# Designing a minibinder against a DUF6036 domain-containing protein

The target is a DUF6036 domain-containing protein from candidate bacterial phyla: MNKDLKEFLKSFNAQKVEYMIVGGIAVAYYGYPRYTGDIDVWVKKSRENANKIISAINNFGYAGLDLSIEELIKDNMVFQLGVEPNRIDMITDVDGLTYDEAEKNKKEVLIEDVETYMISLADLKKNKKASGRHKDLEDIENLP

The starting design is a 66-residue minibinder: GLSKRERYLLRLRELREEEQRRLEALGDPSRVIVIGEYLSAIDEDNEEEDVRNYPYIELRIRPRRR

All structures and binding outcomes here come from computed models of the complex, not from measurements.

The site consists of a target strand, Met77 to Leu81, and nearby loops, including the one carrying target Tyr62 to Leu67. The binder's second strand lies along the target strand, and its residues 58, 60, 62 and the loop residue 64 form backbone hydrogen bonds with target Gly82, Gln80, Val78 and Asn76. Its first helix, its first strand and the loop after that strand cover the target's Tyr62 loop.

Each mutant is built on the current lead, initially the starting design, and compared with it. Residues belong to the binder unless labelled as the target's.

1. If L39F, R60Y and I61V are introduced, binding is predicted to weaken greatly. In the lead, loop residue Leu39 rests on target Tyr62 and Ala63, while on the second strand Arg60 pairs with the backbone of target Gln80 and Ile61 meets target Phe79. The mutant cannot be placed reliably, so its contacts are unknown. A bulkier residue 39 or a shorter residue 61 could each spoil the fit.

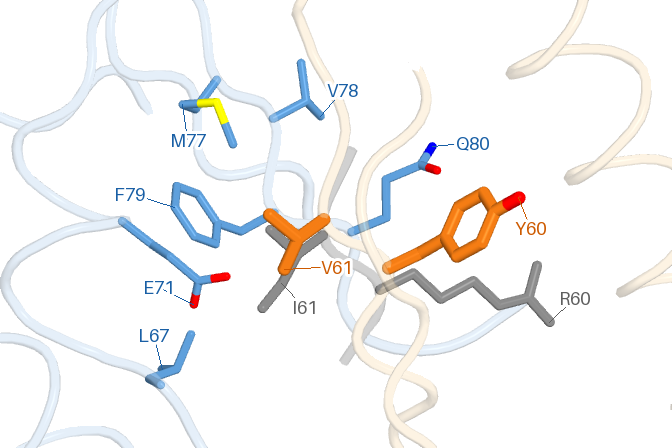
I61V and R60Y near target Phe79 and Gln80, with old side chains gray, new ones orange and target residues blue. Throughout, dashed lines are the polar contacts of just the one model drawn; the text goes by what most predictions agree on, which may be fewer bonds.

2. R31K, I35T and I61W yield a binder expected to grip the target far less firmly. On the lead's first strand, Arg31 forms salt bridges with target Asp66 and Glu71, and Ile35 touches target Leu65. No dependable complex emerges for the mutant. Lysine keeps the charge, so polar threonine or the large tryptophan beside target Phe79 seems the likelier cause, though none is tested alone.

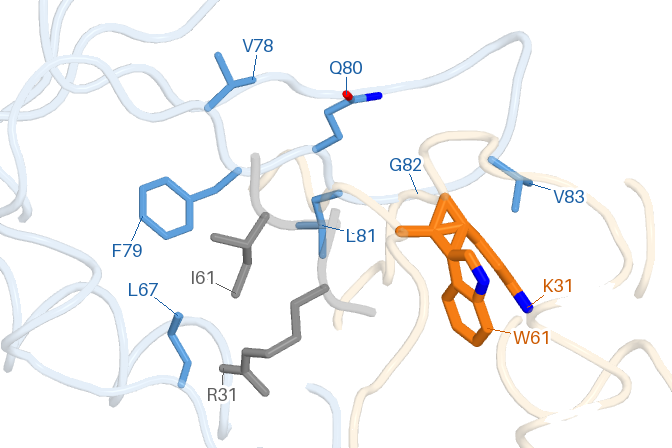
I61W and R31K laid onto the lead's pose, near target Leu67, Phe79 and Leu81.

3. The mutant with E37D and L39V is predicted to be affinity-lowering. In the lead's loop, Glu37 lies near the like charge of target Asp4, and Leu39 covers target Tyr62 and Ala63. Aspartate retains the negative charge, and valine may be too short to reach those partners, but the mutant's placement is too uncertain to confirm this.

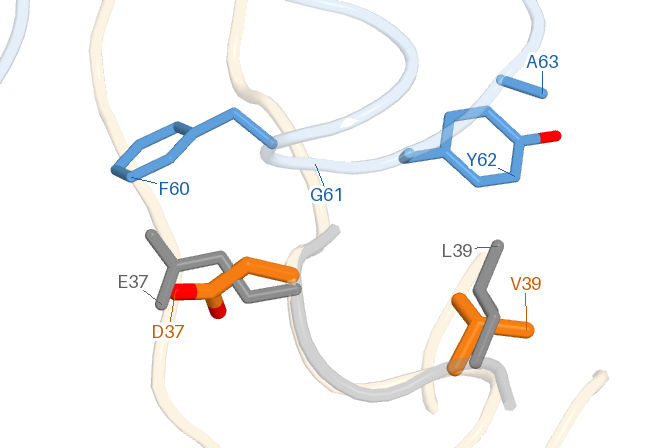
L39V and E37D beside target Phe60, Gly61, Tyr62 and Ala63.

4. With I35E and I57M in the binder, modelled binding weakens sharply. Ile35 normally contacts target Leu65, and Ile57 on the second strand contacts target Leu81 and Gly82. The mutant has no trustworthy pose. Burying a carboxylate against a hydrophobic surface is costly, which makes Glu35 a suspect, although the flexible methionine may contribute.

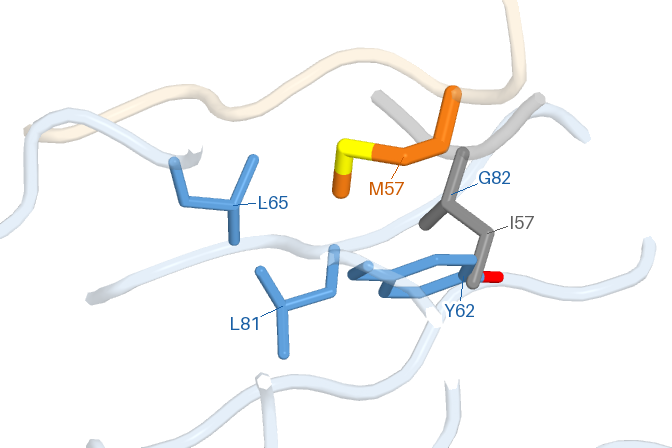
I57M among target Tyr62, Leu65, Leu81 and Gly82.

5. L39I and E58S give a binder predicted to hold the target much less firmly. The lead's Glu58 bonds to target Gly82 through its backbone, as serine could in principle do. Isoleucine branches closer to the backbone than leucine and may fit target Tyr62 and Ala63 less well. Without a reliable complex, the cause stays open.

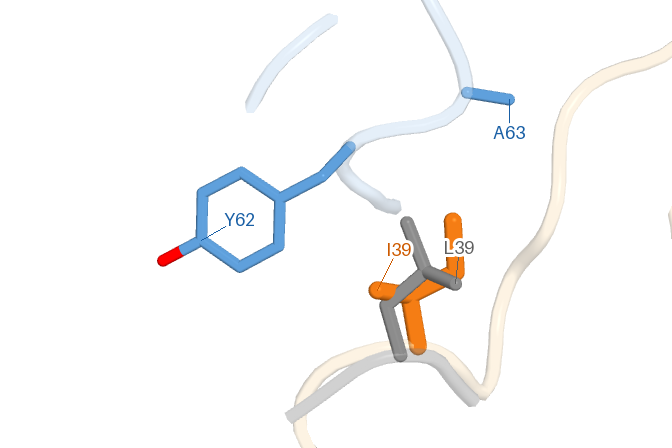
L39I next to target Tyr62 and Ala63.

6. Mutant I35L is computed to be affinity-enhancing, and it becomes the current lead. Where isoleucine touched target Leu65, leucine reaches target Tyr62 and Gly64 as well. Nearby, Ile57 gains contact with target Tyr62, while Ile33 loses target Leu65. The two side chains have the same size and similar hydrophobicity, so this single replacement suggests that shape matters: branching farther from the backbone seems to suit the target loop.

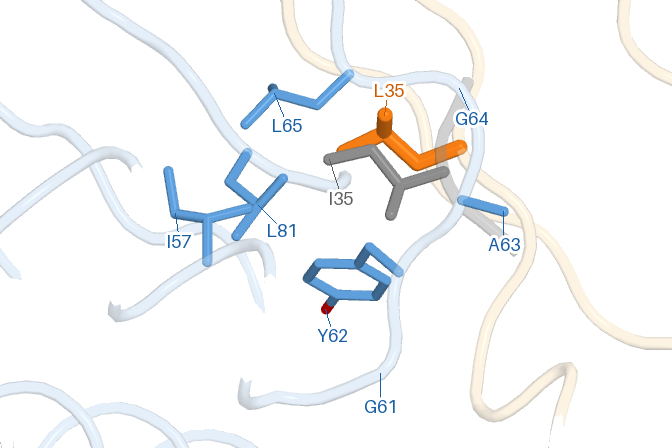
I35L with target Tyr62, Gly64, Leu65 and their neighbours.

7. If R31Y, L59Y and P63A are introduced, binding is expected to fall steeply. Tyrosine cannot reproduce the salt bridges from Arg31 to target Asp66 and Glu71. On the second strand, Leu59 sits against target Phe79, Gln80 and Leu81, where a ring may be too large, while Pro63 only grazes the target. These are inferences from the lead, since the mutant's position is unresolved.

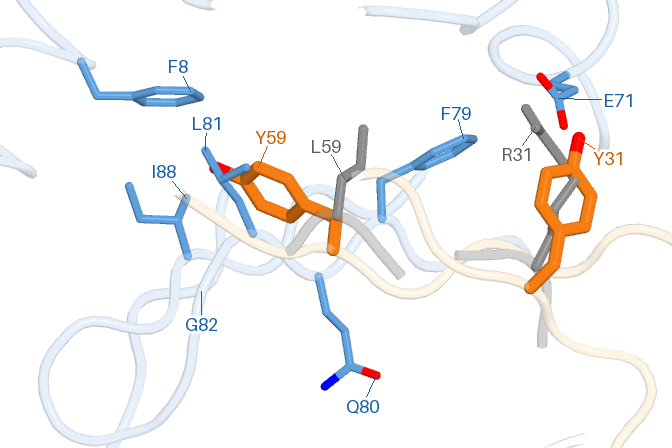
L59Y and R31Y superimposed on the lead's pose, with target Glu71, Phe79, Gln80 and Leu81.

8. E37M, E58F and R60L yield a binder predicted to grip more firmly, and all three are carried forward. Leu60 keeps the backbone bond to target Gln80 and adds packing against that residue, and Phe58 keeps the bond to target Gly82. Met37 only brushes the target loop, where Glu37 had been resting on target Tyr62. Its neighbour Tyr38 now contacts target Gly61 and Ala63 and hydrogen-bonds to the backbone of target Asn58, although Leu39 loses target Ala63. The new packing may explain the gain, but no single replacement can be credited.

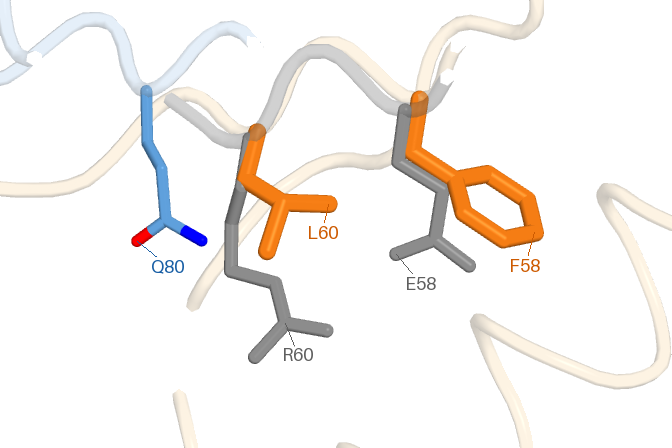
R60L and E58F with target Gln80.

9. The combination of I61A and P63A is modelled as strongly affinity-lowering. The lead's Ile61 leans on target Phe79, whereas Pro63 makes only glancing contact with target Asn76 to Val78. No convincing pose is found for the mutant. Alanine at 61 probably gives up hydrophobic packing, and losing proline may also loosen the backbone.

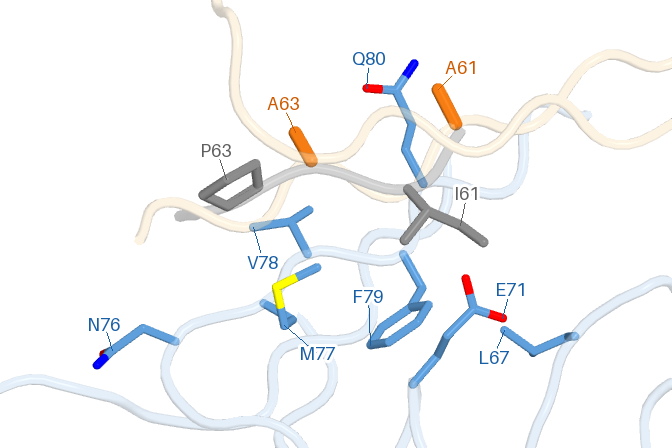
I61A and P63A overlaid on the lead's pose, alongside target Asn76 to Gln80.

10. If R11Y and P55R are introduced, predicted binding improves, and this mutant becomes the current lead. In the loop before the second strand, Pro55 had touched target Tyr62, and Arg55 instead forms a salt bridge with target Asp4. Helix position 11 has no consistent target contact before or after. Elsewhere, Leu9 gains target Tyr62, Leu35 trades target Tyr62 and Leu65 for target Ile57 and Phe60, and Arg31 loses its bridge to target Asp66. The new charge pair is a plausible cause, but it cannot be separated from this repacking or from R11Y.

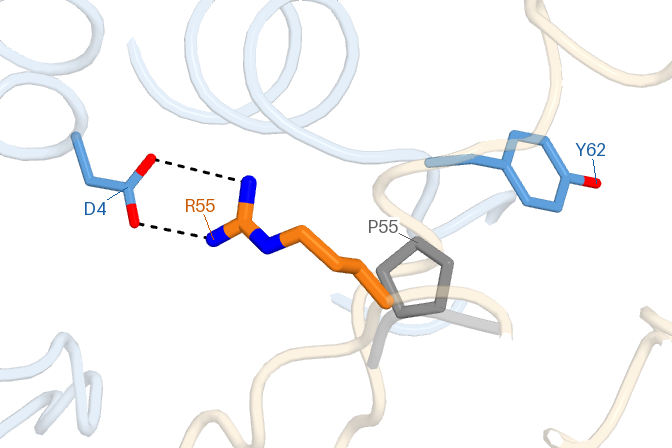
P55R with target Asp4 and Tyr62.

11. L39E and F58Y produce a binder expected to grip far less firmly. Leu39 had rested on target Tyr62, but Glu39 finds no steady partner. Leu35 and Met37 also lose target Gly61, and Ile61 loses target Glu71. Tyr58 preserves the backbone bond to target Gly82, so the likelier problem is a charge replacing the hydrophobic contact at 39.

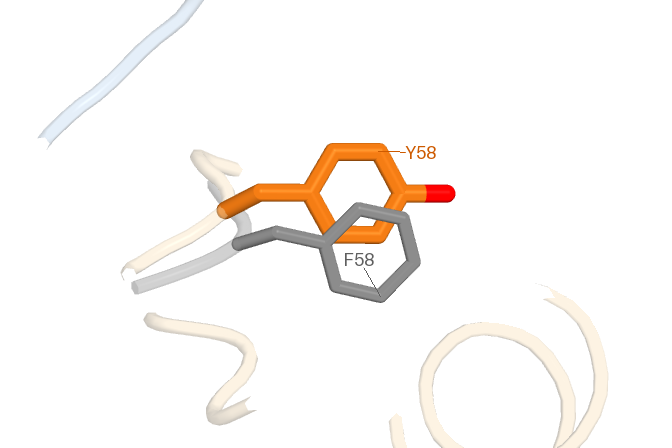
F58Y, with no target residue close enough to be drawn.

12. The mutant carrying R55Q, L60T and P63A is predicted to lower affinity greatly. Neutral Gln55 loses the salt bridge to target Asp4, and Leu35 parts from target Phe60, Gly61 and Ala63. Thr60 keeps the backbone bond to target Gln80, and Ala63 remains as marginal as the proline. A new hydrogen bond from Arg66 to target Arg133 apparently does not make up for the losses.

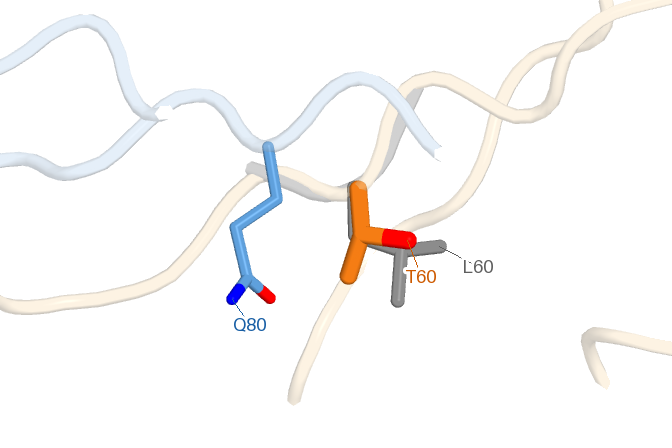
L60T beside target Gln80.

13. When R55V and I57N are introduced, computed binding becomes much weaker. Val55 cannot pair with target Asp4. Ile57 had contacted target Phe60 and Leu81, and Asn57 puts a polar amide against target Tyr62 and Leu81 instead. Leu9 loses target Tyr62, and Leu35 exchanges target Phe60 and Gly61 for target Leu65. The lost charge pair and poorer hydrophobic packing may both matter, despite a new backbone bond from Gly36 to target Ala63.

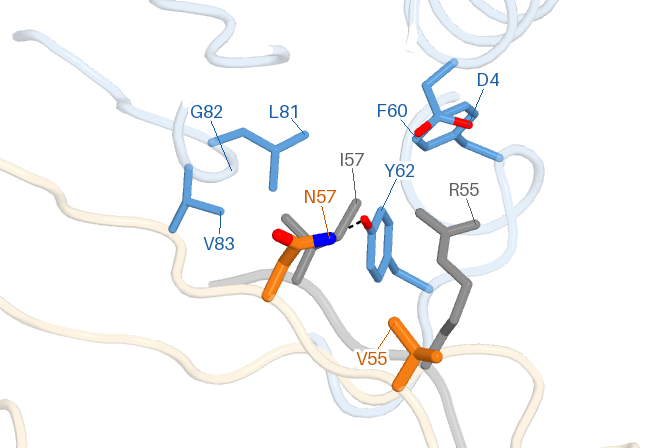
I57N and R55V with target Asp4, Phe60, Tyr62 and Leu81.

14. V34L, M37F and I61V yield a binder whose modelled grip is far weaker. First-strand position 34 still hardly meets the target, and Phe37 contacts target Phe60 and Gly61 as methionine did. Val61 keeps target Phe79 but no longer reaches target Glu71, and Leu35 swaps target Gly61 for target Leu81. These modest changes do not explain so large a drop.

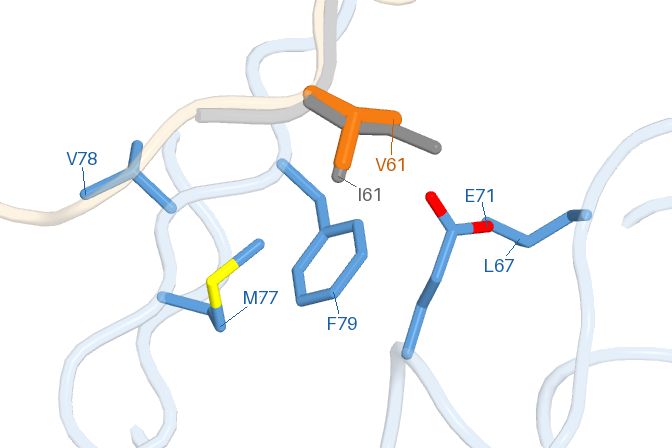
I61V near target Leu67, Glu71 and Phe79.

15. The set I33H, L35Q and R55N is computed to be severely affinity-lowering. In the lead, Ile33 lies on target Asp66 and Leu67, and Leu35 nestles among target Ile57, Phe60, Gly61 and Ala63. The mutant, which cannot be positioned with confidence, makes both first-strand side chains more polar and removes the charge facing target Asp4. Any of these could be responsible.

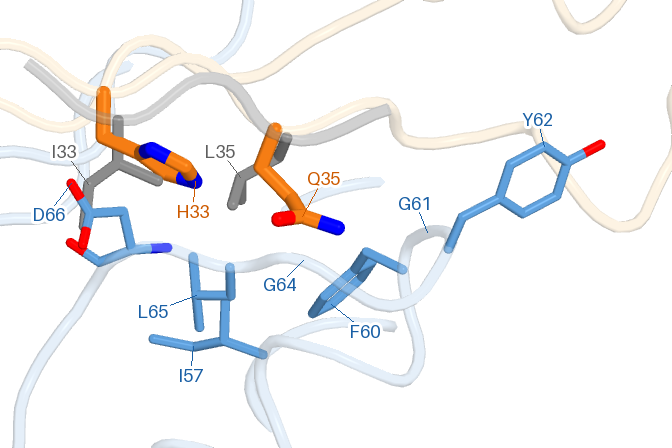
L35Q and I33H near target Ile57, Phe60, Gly61 and Asp66.

16. If I33K, L35Q and I57M are introduced, binding is predicted to weaken drastically. The new contacts are again uncertain. Arg55 is retained this time, so a large loss can occur with that charge still present. Polar residues at 33 and 35 are the shared feature, although I57M also appeared in mutant 4 and may add to the damage.

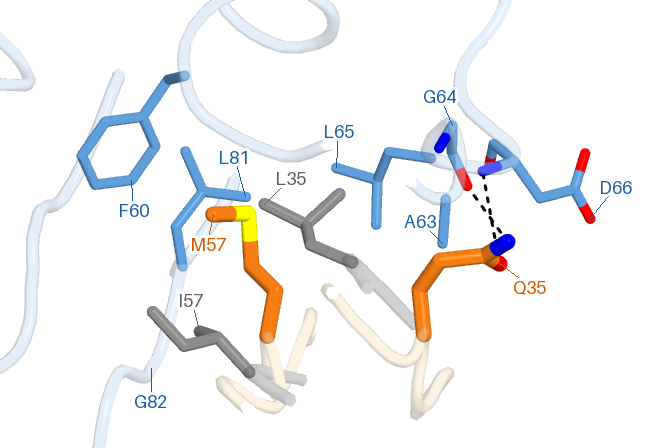
L35Q and I57M among target Phe60, Ala63, Leu65 and Leu81.

17. I61M and R62Y give a binder expected to hold on much less firmly. The lead's Ile61 touches target Glu71 and Phe79. Arg62 pairs with the backbone of target Val78, lies across target Val78 and Gln80, and hydrogen-bonds to the latter. A rigid tyrosine may not combine those roles, and methionine may fit less snugly than isoleucine, but there is no reliable model to tell these apart.

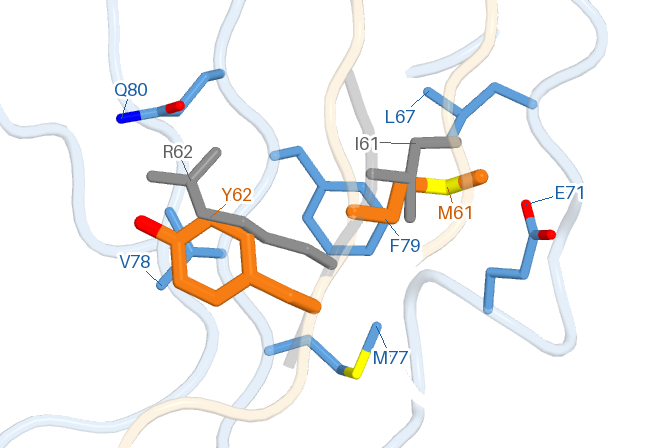
R62Y and I61M with target Glu71, Val78, Phe79 and Gln80.

18. The mutant with L9F and L59K is predicted to be strongly affinity-lowering. In the lead, Leu9 on the helix contacts target Tyr62, and Leu59 covers target Phe79 to Leu81. Lysine would bring a charge to that largely hydrophobic patch, and phenylalanine might crowd the target loop. Both ideas are tentative because the mutant has no well-defined pose.

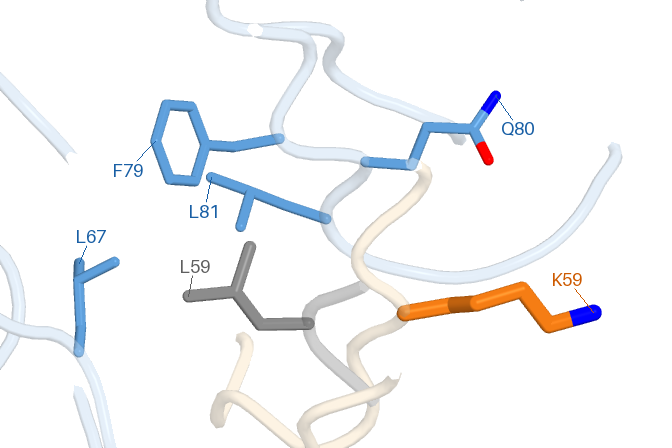
L59K near target Leu67, Phe79, Gln80 and Leu81.

The best design overall is mutant 10, which carries R11Y, I35L, E37M, P55R, E58F and R60L. It is predicted to bind far better than the starting design, and its interface is modelled with confidence.

Its sequence is: GLSKRERYLLYLRELREEEQRRLEALGDPSRVIVLGMYLSAIDEDNEEEDVRNYRYIFLLIRPRRR

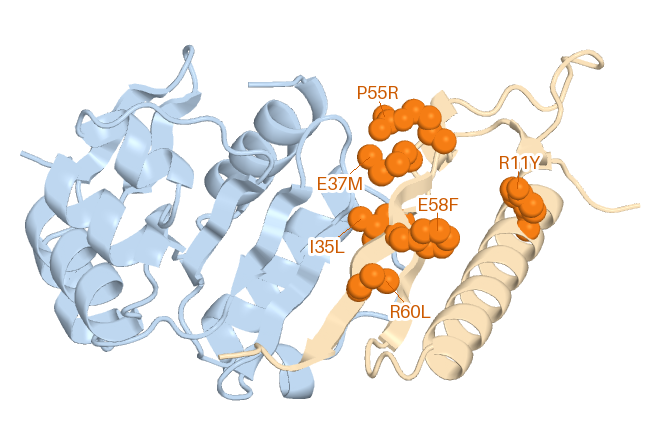
The final complex, with the target pale blue, the binder pale orange and side chains that differ from the start as orange spheres.

For this target, the predictions favor a binder strand that pairs with the target backbone from Asn76 to Gly82 and presents aliphatic side chains at 57, 59 and 61 to target Phe60, Phe79 and Leu81. Isoleucine, leucine and isoleucine fill those roles, and every mutant that alters one fares far worse. Positions 58 and 60 bond through the backbone and accept phenylalanine and leucine. Against the target loop, the models favor Leu35, supported by hydrophobic Leu9, Ile33, Met37 and Leu39. Around this core, arginines at 31, 55 and 64 pair with target Glu71, Asp4 and Asp95, and Arg62 hydrogen-bonds to target Gln80.

The predictions argue against polar or charged side chains at 33, 35, 39, 57 and 59, against changes of size or shape at 39 and 61, and against giving up Arg55. Only I35L is tested alone, so the other preferences are inferred from replacements made together.